# A minibinder at the surface of a dTTP/UTP pyrophosphatase

The target is a dTTP/UTP pyrophosphatase from a Leptospiraceae bacterium, possibly one domain of it: MLILKSKSPRRMEILKSLGFQFLVEPSLYPEEQLRGEAVFDYLKRVTLGKLEMKSNKPGNTYLSSDTIVVYNQQILQKPLGPEEAFQMLKLLSGNIHSVYSGLGIRTEEDEIFYEYDKTDVYFKPWTNEEINYYVENYRPFDKAGAYGIQDRESPVGKYEGSYMNVVGFPLRKFFLFIEKLSKYID

The starting design is a minibinder of 69 residues: MTKIELLKKLVDLVDVSPEVINSDYPPSSLIISVDGDKVEVALSGEGEEYSFTDERQEKIDEAIDEYLN

Computed backbone of the complex, before any changes:
């Protein structure tokens, strides 16, 4: 069985649209960055950490992902509320940042694979008024960097790379493993 | 061409930066679906569907045609 280690609606939707049959079993792995931990070490650790299990069940493949917003070599987490969301959006406004999504696969044979993808995102130079409107109307508190590219009036002006990577699923990297996963597609 | 080979090509052609945008907003939805002979590929945004460039659309159409024939 294919098991998705995420409760993200966005990750579930893309797998479903591609015709995959899967179950959802969200991970309890802690997502806090360790003190002094490099960004790429963090992404890899959390992505693969979501695949950790006390027991391994033969016949299952496990899929994990994690998505981070990186600006000036710092990870922007999910904002705690409207004020932090405003500050994050103000920081990113008119600037370029990078979104990284990691992908982890633990096969039926207990083999582990890891990939990640990068997308550069260019924000519109928003005014404080535009930022306040977005926070009030889209309430982006469940998203790293306080924004979602799928929001109809998002702060994204353009991006360079994968759209789905910014959404939170590194689709092009996922397809590197498609031969291992094709038995789960209708 | 198999369904898997088609999906791989479509992902590479569609899950990229758009070359032409006629909107102030990037796409807010991406659809790739292959169900037998029914193939759906779309990018959508606020109130409008985005079109691929003529060159990209031609590559998409060629891949779909190769799969169906």
């Amino acid at each position: 069985m294919l098991i998705l280690k995420s409760k993200s609606p966005r990750r579930m939707e893309i797998l479903k649209s591609l015709g995959f049959q899967f179950l959802v079993e969200p991970s309890l792995y802690p997502e806090e960055q360790l003190r002094g931990e490099a960004v790429f070490d963090y992404l890899k650790r959390v992505t693969l950490g979501k695949l950790e299990m006390k027991s391994n069940k033969p016949g299952n493949t496990y899929l994990s992902s994690d998505t981070i917003v990186v600006y000036n070599q710092q990870i922007l987490q999910k904002p705690l509320g409207p004020e932090e969301a405003f500050q994050m959006l103000k920081l990113l406004s008119g600037n370029i940042h990078s979104v990284y999504s990691g992908l982890g696969i633990r096969t039926e044979e207990d083999e582990i694979f890891y990939e990640y993808d990068k997308t550069d995102v260019y924000f519109k130079p928003w005014t404080n008024e535009e930022i306040n409107y977005y926070v009030e109307n889209y309430r982006p508190f469940d998203k790293a960097g306080a924004y979602g590219i799928q929001d109809r009036e998002s702060p994204v002006g353009k991006y360079e790379g994968s759209y789905m990577n910014v959404v939170g699923f590194p689709l092009r990297k996922f397809f590197l493993f498609i031969e291992k996963l094709s038995k789960y597609i209708d | 061409m198999t369904k898997i080979e088609l999906l791989k090509k479509l992902v590479d052609l569609v899950d990229v930066s758009p070359e032409v945008i006629n909107s102030d907003y990037p796409p807010s939805s991406l659809i790739i679906s292959v169900d037998g002979d029914k193939v759906e590929v779309a990018l959508s945004g606020e109130g409008e569907e985005y079109s691929f460039t003529d060159e990209r659309q031609e590559k998409i159409d060629e891949a779909i045609d190769e799969y169906l024939n």

The site combines a largely hydrophobic patch, around the target's Phe175, Ile178 and Ile185, with a stretch from Tyr159 to Met164 that offers aromatic rings and exposed backbone groups. The binder lays its first helix on the patch and meets the other stretch with a long loop and its first strand.

All structures and effects on binding described here are computed by a model, not measured. Each step makes one mutation in the reference, the best design so far, which is initially the starting design.

## The first strand and the long loop

Step 1 is I32H, at a strand position where the binder's isoleucine grazes the target's Ser17 and Leu18. The variant is expected to be a much weaker binder and is set aside. Histidine finds no steady partner, and the binder's Ser17 loses its hydrogen bonds to the target's Gly161. A polar ring may fit this position poorly enough to shift neighbouring parts of the interface.

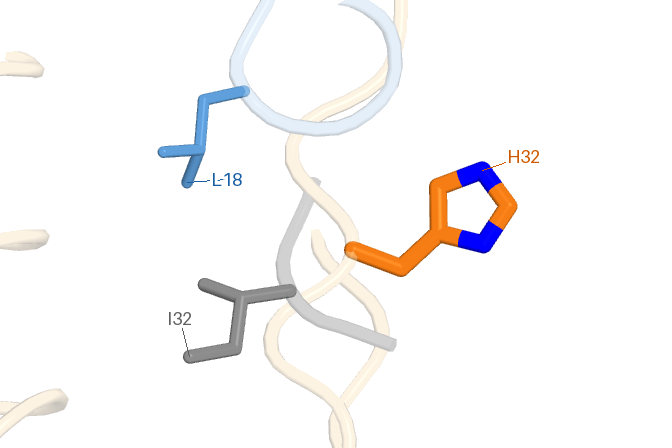
I32H beside the target's Leu18, with the old side chain in gray, the new one in orange and the target in blue. Here and below, any dashes link polar atoms that lie close in one sampled model; the text counts only contacts that most of the models share.

In step 2, S17R replaces a binder serine that rests on the target's Tyr159 and hydrogen-bonds to the backbone of Tyr159 and Gly161. Predicted binding is about the same, so serine stays. Arginine gives up those contacts and lies against the target's Glu160, which may compensate, although no salt bridge appears.

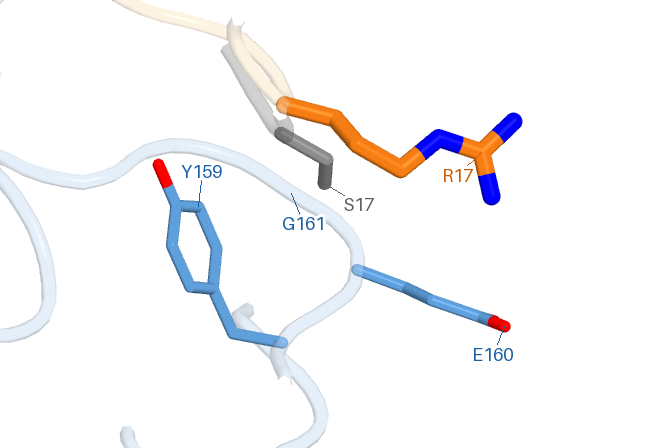
S17R with the target's Tyr159, Glu160 and Gly161.

Step 3, P26L, concerns a loop proline nestled against the target's Ile149, Val156 and Tyr159. The result should be neither a stronger nor a weaker binder, and the reference stands. Leucine still reaches Val156 and Tyr159, apparently an adequate substitute for the ring in this setting.

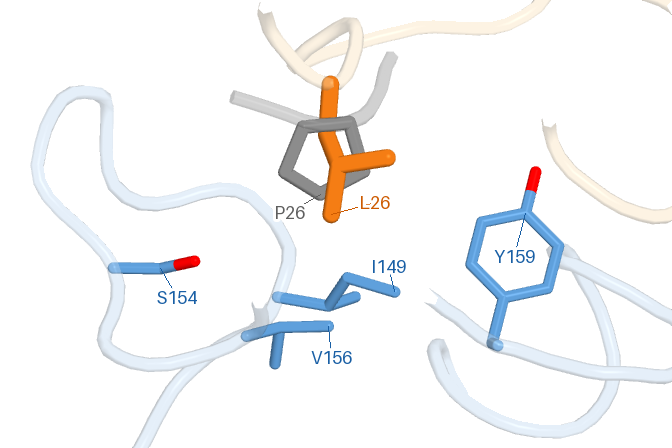
P26L among the target's Ile149, Ser154, Val156 and Tyr159.

## The first helix and the loop at Pro26

The binder's Lys3 leans on the target's Ile185 and hydrogen-bonds to the backbone of Asp186. Step 4 changes it with K3Q. A weaker binder is expected, and lysine is retained. Glutamine makes no lasting contact, probably because it lacks the reach and positive charge that suit the target's acidic chain end.

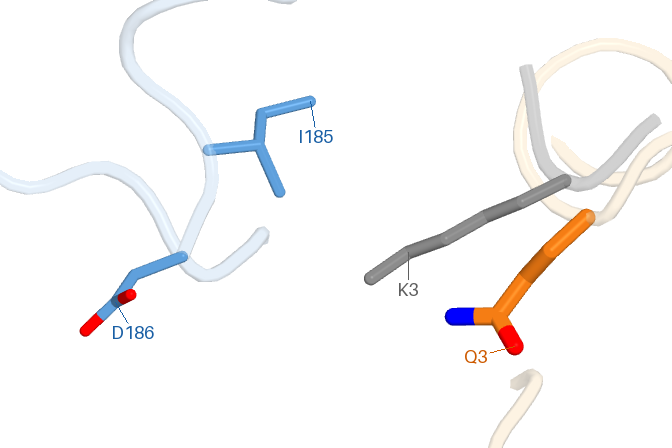
K3Q near the target's Ile185 and Asp186.

Step 5 introduces P26E, again replacing the proline that touches the target's Ile149, Val156 and Tyr159. Expected binding is essentially unchanged, and the mutation is not adopted. Glutamate lies along the target's Lys158 and Tyr159 and hydrogen-bonds to the backbone of Gly157 and Tyr159. Unlike proline it has a backbone NH to donate, and the new polar contacts may offset the lost hydrophobic ones.

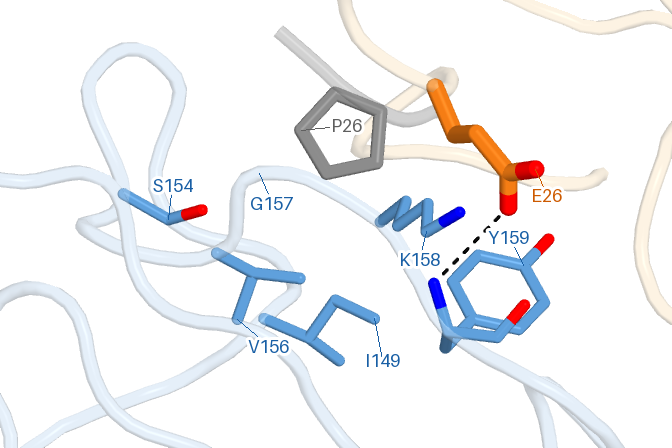
P26E with the target's Ile149, Val156, Gly157, Lys158 and Tyr159.

In step 6, I4Y enlarges a helix residue that sits against the target's Ile178, Ser182 and Ile185. The variant is predicted to bind about as well as the reference, which keeps isoleucine. Tyrosine preserves those contacts, extends to the target's Phe20 and Phe175, and hydrogen-bonds to the backbone of Phe175 and Ile178. The patch seems to have room for a ring, but more contact does not guarantee more affinity.

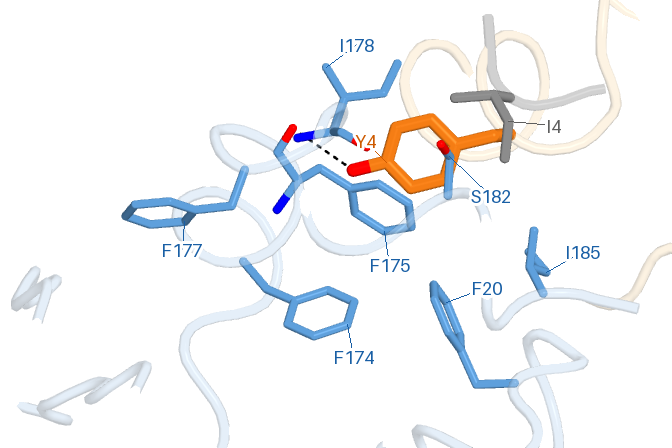
I4Y amid the target's Phe20, Phe175, Ile178, Ser182 and Ile185.

Step 7, E5N, alters the next binder residue, a glutamate with no steady target contact. This design is expected to be a stronger binder and becomes the reference. Asparagine only brushes the target's Ile178, too little to explain the gain. Removing a negative charge near the target's Glu179 might help, but that is conjecture.

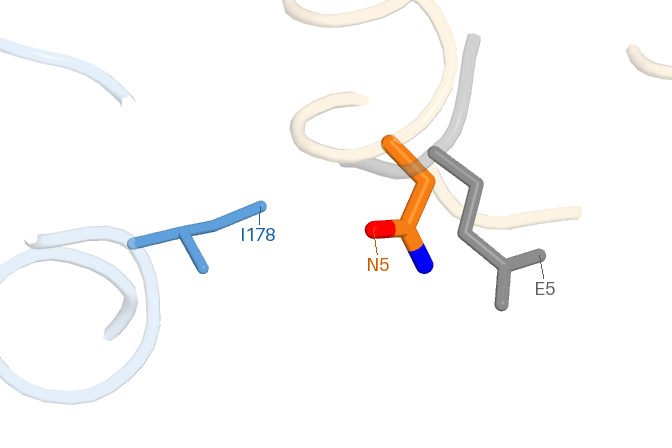
E5N beside the target's Ile178.

## Along the first strand

Step 8 makes V34N, at a binder valine that has no consistent partner on the target. The prediction is for a stronger binder, so Asn34 joins Asn5 in the reference. Its backbone pairs with that of the target's Ser17, and it hydrogen-bonds to the backbone of Leu18 while resting against Leu18 and Gly19. A short amide suits exposed backbone at a helix end and plausibly adds an anchor. Elsewhere, the binder's Pro27 gains a backbone hydrogen bond to the target's Tyr163 as the binder's Ser29 loses one.

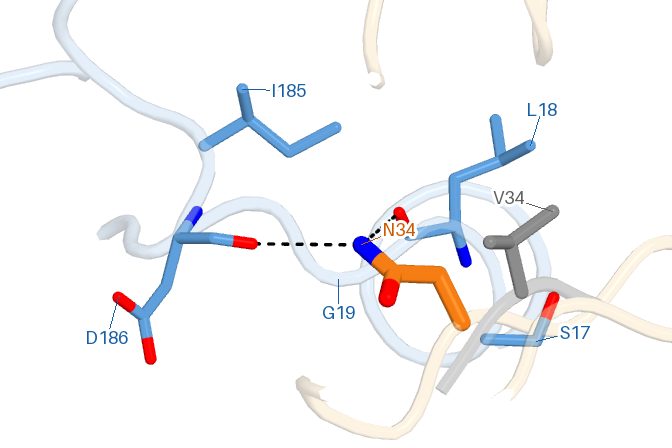
V34N with the target's Ser17, Leu18, Gly19, Ile185 and Asp186.

In step 9, I32L exchanges the binder's isoleucine, now seated on the target's Leu18, for its isomer. A much weaker binder is expected, and isoleucine remains. Leucine still touches Leu18, but the binder's Leu7 parts from the target's Ile185 and its Val16 loses a hydrogen bond to the target's Tyr159. Since histidine also fares badly, the position may need isoleucine's particular shape, whose branching next to the backbone favors strands.

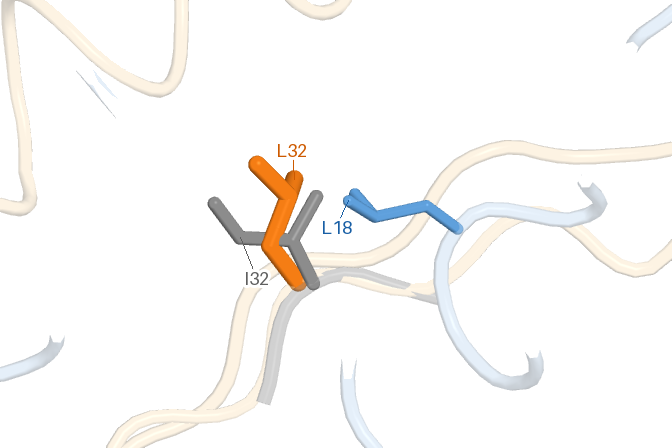
I32L beside the target's Leu18.

Step 10 is S29W, where the binder's serine lightly touches the target's Tyr163. Predicted binding falls sharply, and the mutation is dropped. Tryptophan merely skims the target's Glu13, Gln150 and Tyr163, while the binder's first helix loses contacts with the target's Leu181, Ile185 and Asp186. The bulky ring probably nudges the binder out of position without finding a pocket.

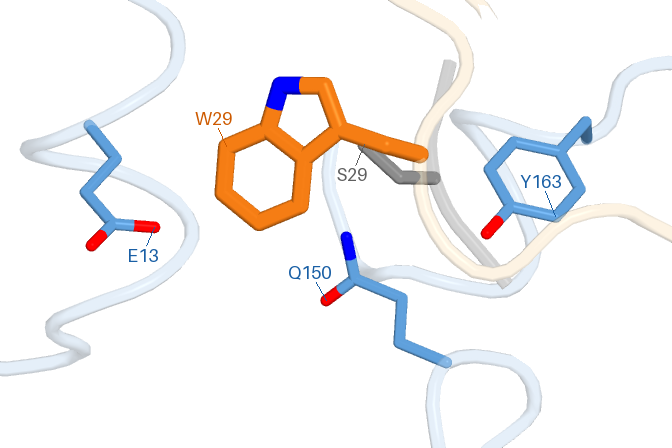
S29W near the target's Glu13, Gln150 and Tyr163.

## The second helix and the loops

Step 11, Q57E, lies in the binder's second helix, where glutamine makes no steady contact with the target. The variant is expected to be a weaker binder and is not kept. Glutamate makes none either, so contacts do not explain the loss. Added charge could affect an already acidic binder.

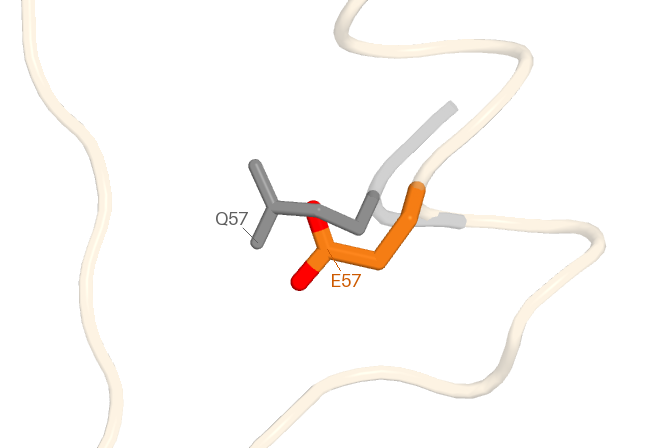
Q57E, with no target residue close enough to be drawn.

In step 12, E46I replaces a binder loop glutamate that lies against the target's Arg152. Here the model points to a weaker binder, and glutamate stays. Isoleucine still touches Arg152, but the binder's Pro27 loses its hydrogen bond to the target's Tyr163. An acidic neighbour may suit the arginine better, even without a steady salt bridge.

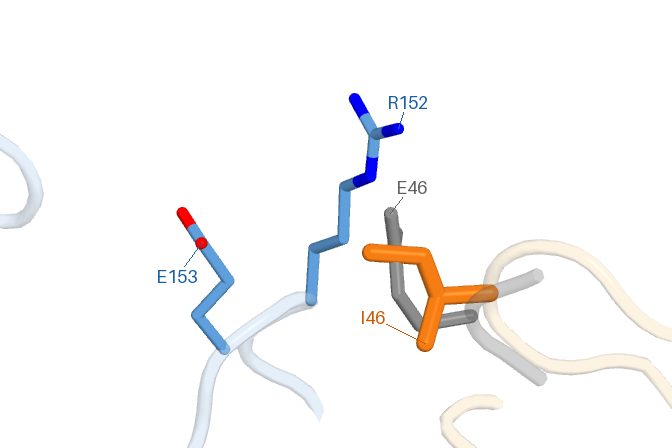
E46I near the target's Arg152 and Glu153.

The binder's Asp15 hydrogen-bonds to the target's Ser162 and to the backbone of Tyr163 and Met164, and also touches Arg172. Step 13 removes its side chain with D15G. The design is expected to be a far weaker binder and is discarded. The model can no longer place it on the target with confidence. A carboxylate is well suited to the free NH groups at the start of a helix, and glycine offers nothing comparable.

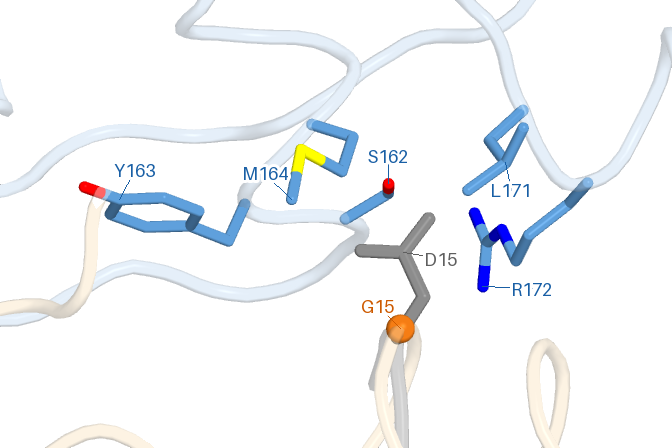
D15G with the target's Ser162, Tyr163, Met164, Leu171 and Arg172.

Step 14, P27K, changes the binder proline that rests on the target's Tyr163 and hydrogen-bonds to it through its backbone. A large loss of binding is predicted, leaving the reference as it is. Lysine gives up both interactions and only grazes the target's Lys124 and Arg152. Lost loop rigidity and nearby like charges may both contribute.

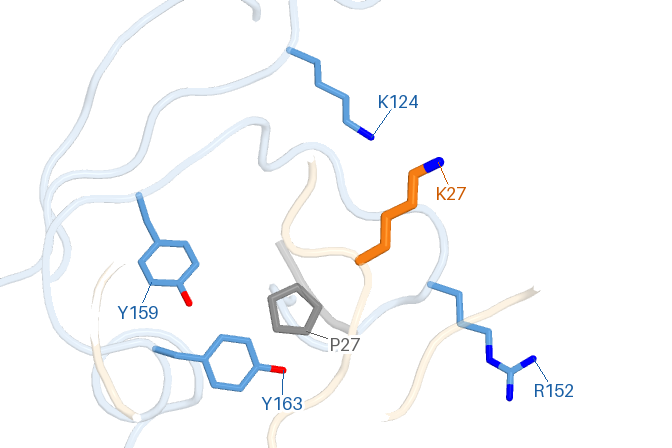
P27K among the target's Lys124, Arg152, Tyr159 and Tyr163.

Step 15 puts a ring, through D15Y, in place of the binder aspartate bonded to the target's Ser162, Tyr163 and Met164. This variant should be a much weaker binder, and aspartate is retained. No reliable bound arrangement emerges. Taken with glycine, this suggests that the site needs a compact hydrogen-bond acceptor, for which bulk is no substitute.

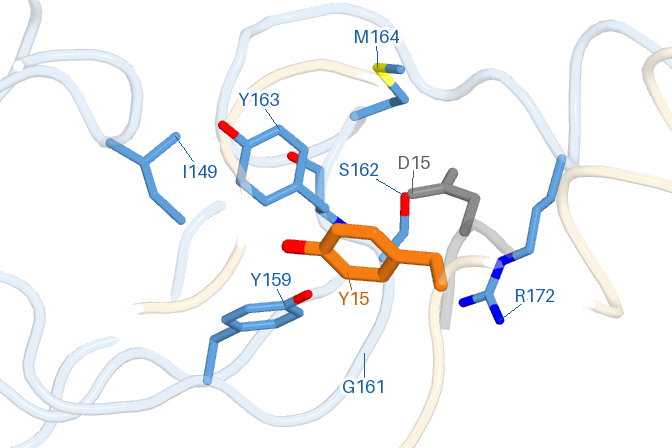
D15Y laid onto the reference's pose, near the target's Gly161, Ser162, Tyr163, Met164 and Arg172.

## The strand and its approach

In step 16, L30W enlarges the binder leucine that sits on the target's Tyr163 and Met164. The expectation is a far weaker binder, so leucine stays. Tryptophan touches the same residues, but the binder's Ile4, Leu7 and Pro26 lose contact with the target's Leu181, Ile185 and Val156, respectively. The larger side chain likely props the surfaces apart.

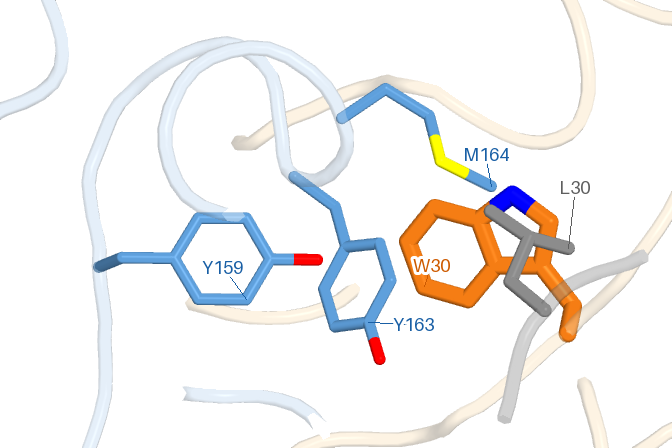
L30W with the target's Tyr159, Tyr163 and Met164.

Step 17, N34L, replaces the binder asparagine that engages the target's Ser17, Leu18 and Gly19. The variant is expected to be a weaker binder, and asparagine is kept. Leucine preserves the backbone pairing with Ser17 but loses the hydrogen bond to Leu18 and the contact with Leu18 and Gly19. As valine also does less well, the polar amide appears to be what matters.

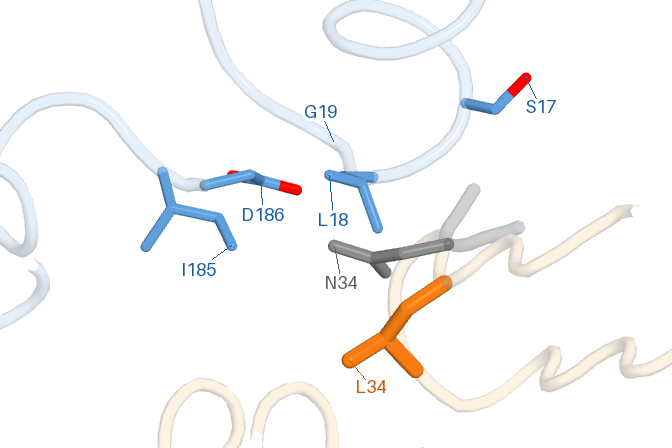
N34L with the target's Ser17, Leu18, Gly19, Ile185 and Asp186.

Step 18 is P26S, at the binder proline now resting on the target's Val156, Gly157 and Tyr159. Predicted binding weakens, and proline remains. Serine forms the same hydrogen bonds to the target's Gly157 and Tyr159 as glutamate does in step 5, but the binder's Pro27 lets go of the target's Tyr163. Leucine and glutamate are tolerated in an earlier reference, so the cost may reflect either serine's small size or a loop that now depends more on proline.

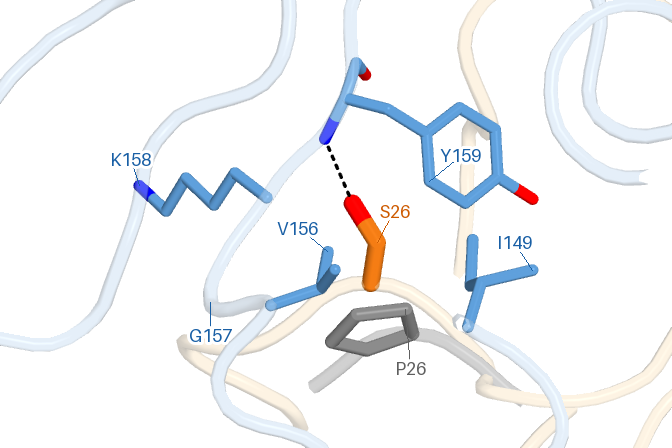
P26S among the target's Ile149, Val156, Gly157, Lys158 and Tyr159.

## The assembled interface

The best design is the reference from step 8, carrying E5N and V34N. It is expected to be a much stronger binder than the starting design, and its interface is modelled with confidence.

Its sequence is: MTKINLLKKLVDLVDVSPEVINSDYPPSSLIISNDGDKVEVALSGEGEEYSFTDERQEKIDEAIDEYLN

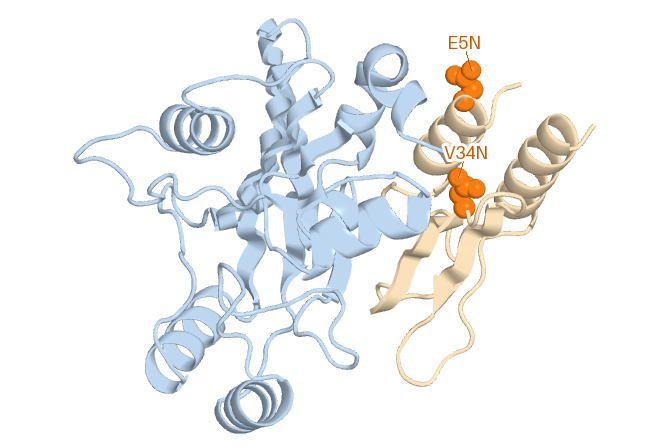
The whole final complex, with the target in pale blue, the binder in pale orange and the side chains that differ from the start as orange spheres.

## What the target wants from a binder

The predictions favor a small acidic anchor, the binder's Asp15, facing the target's Ser162, Tyr163 and Met164. Beside it, the binder's Pro27 and Leu30 fit against the target's Tyr163. At the target's Leu18, the preference is for isoleucine at binder position 32 and a short amide at 34.

The binder's first helix covers the patch around the target's Phe175 with Ile4, Leu7, Val11 and Lys8, though only position 4 among these is varied, and it accepts tyrosine without predicted gain. Lysine is favored at binder position 3, near the target's Asp186, and glutamate at 46, near the target's Arg152. Binder position 17 tolerates arginine, while proline is the safest choice at 26.

The predictions argue against tryptophan at binder positions 29 and 30, lysine at 27, hydrophobic residues at 34 and replacement of Asp15 or Ile32. They also prefer neutral amides to glutamate at binder positions 5 and 57, so residues that make little or no contact still deserve attention.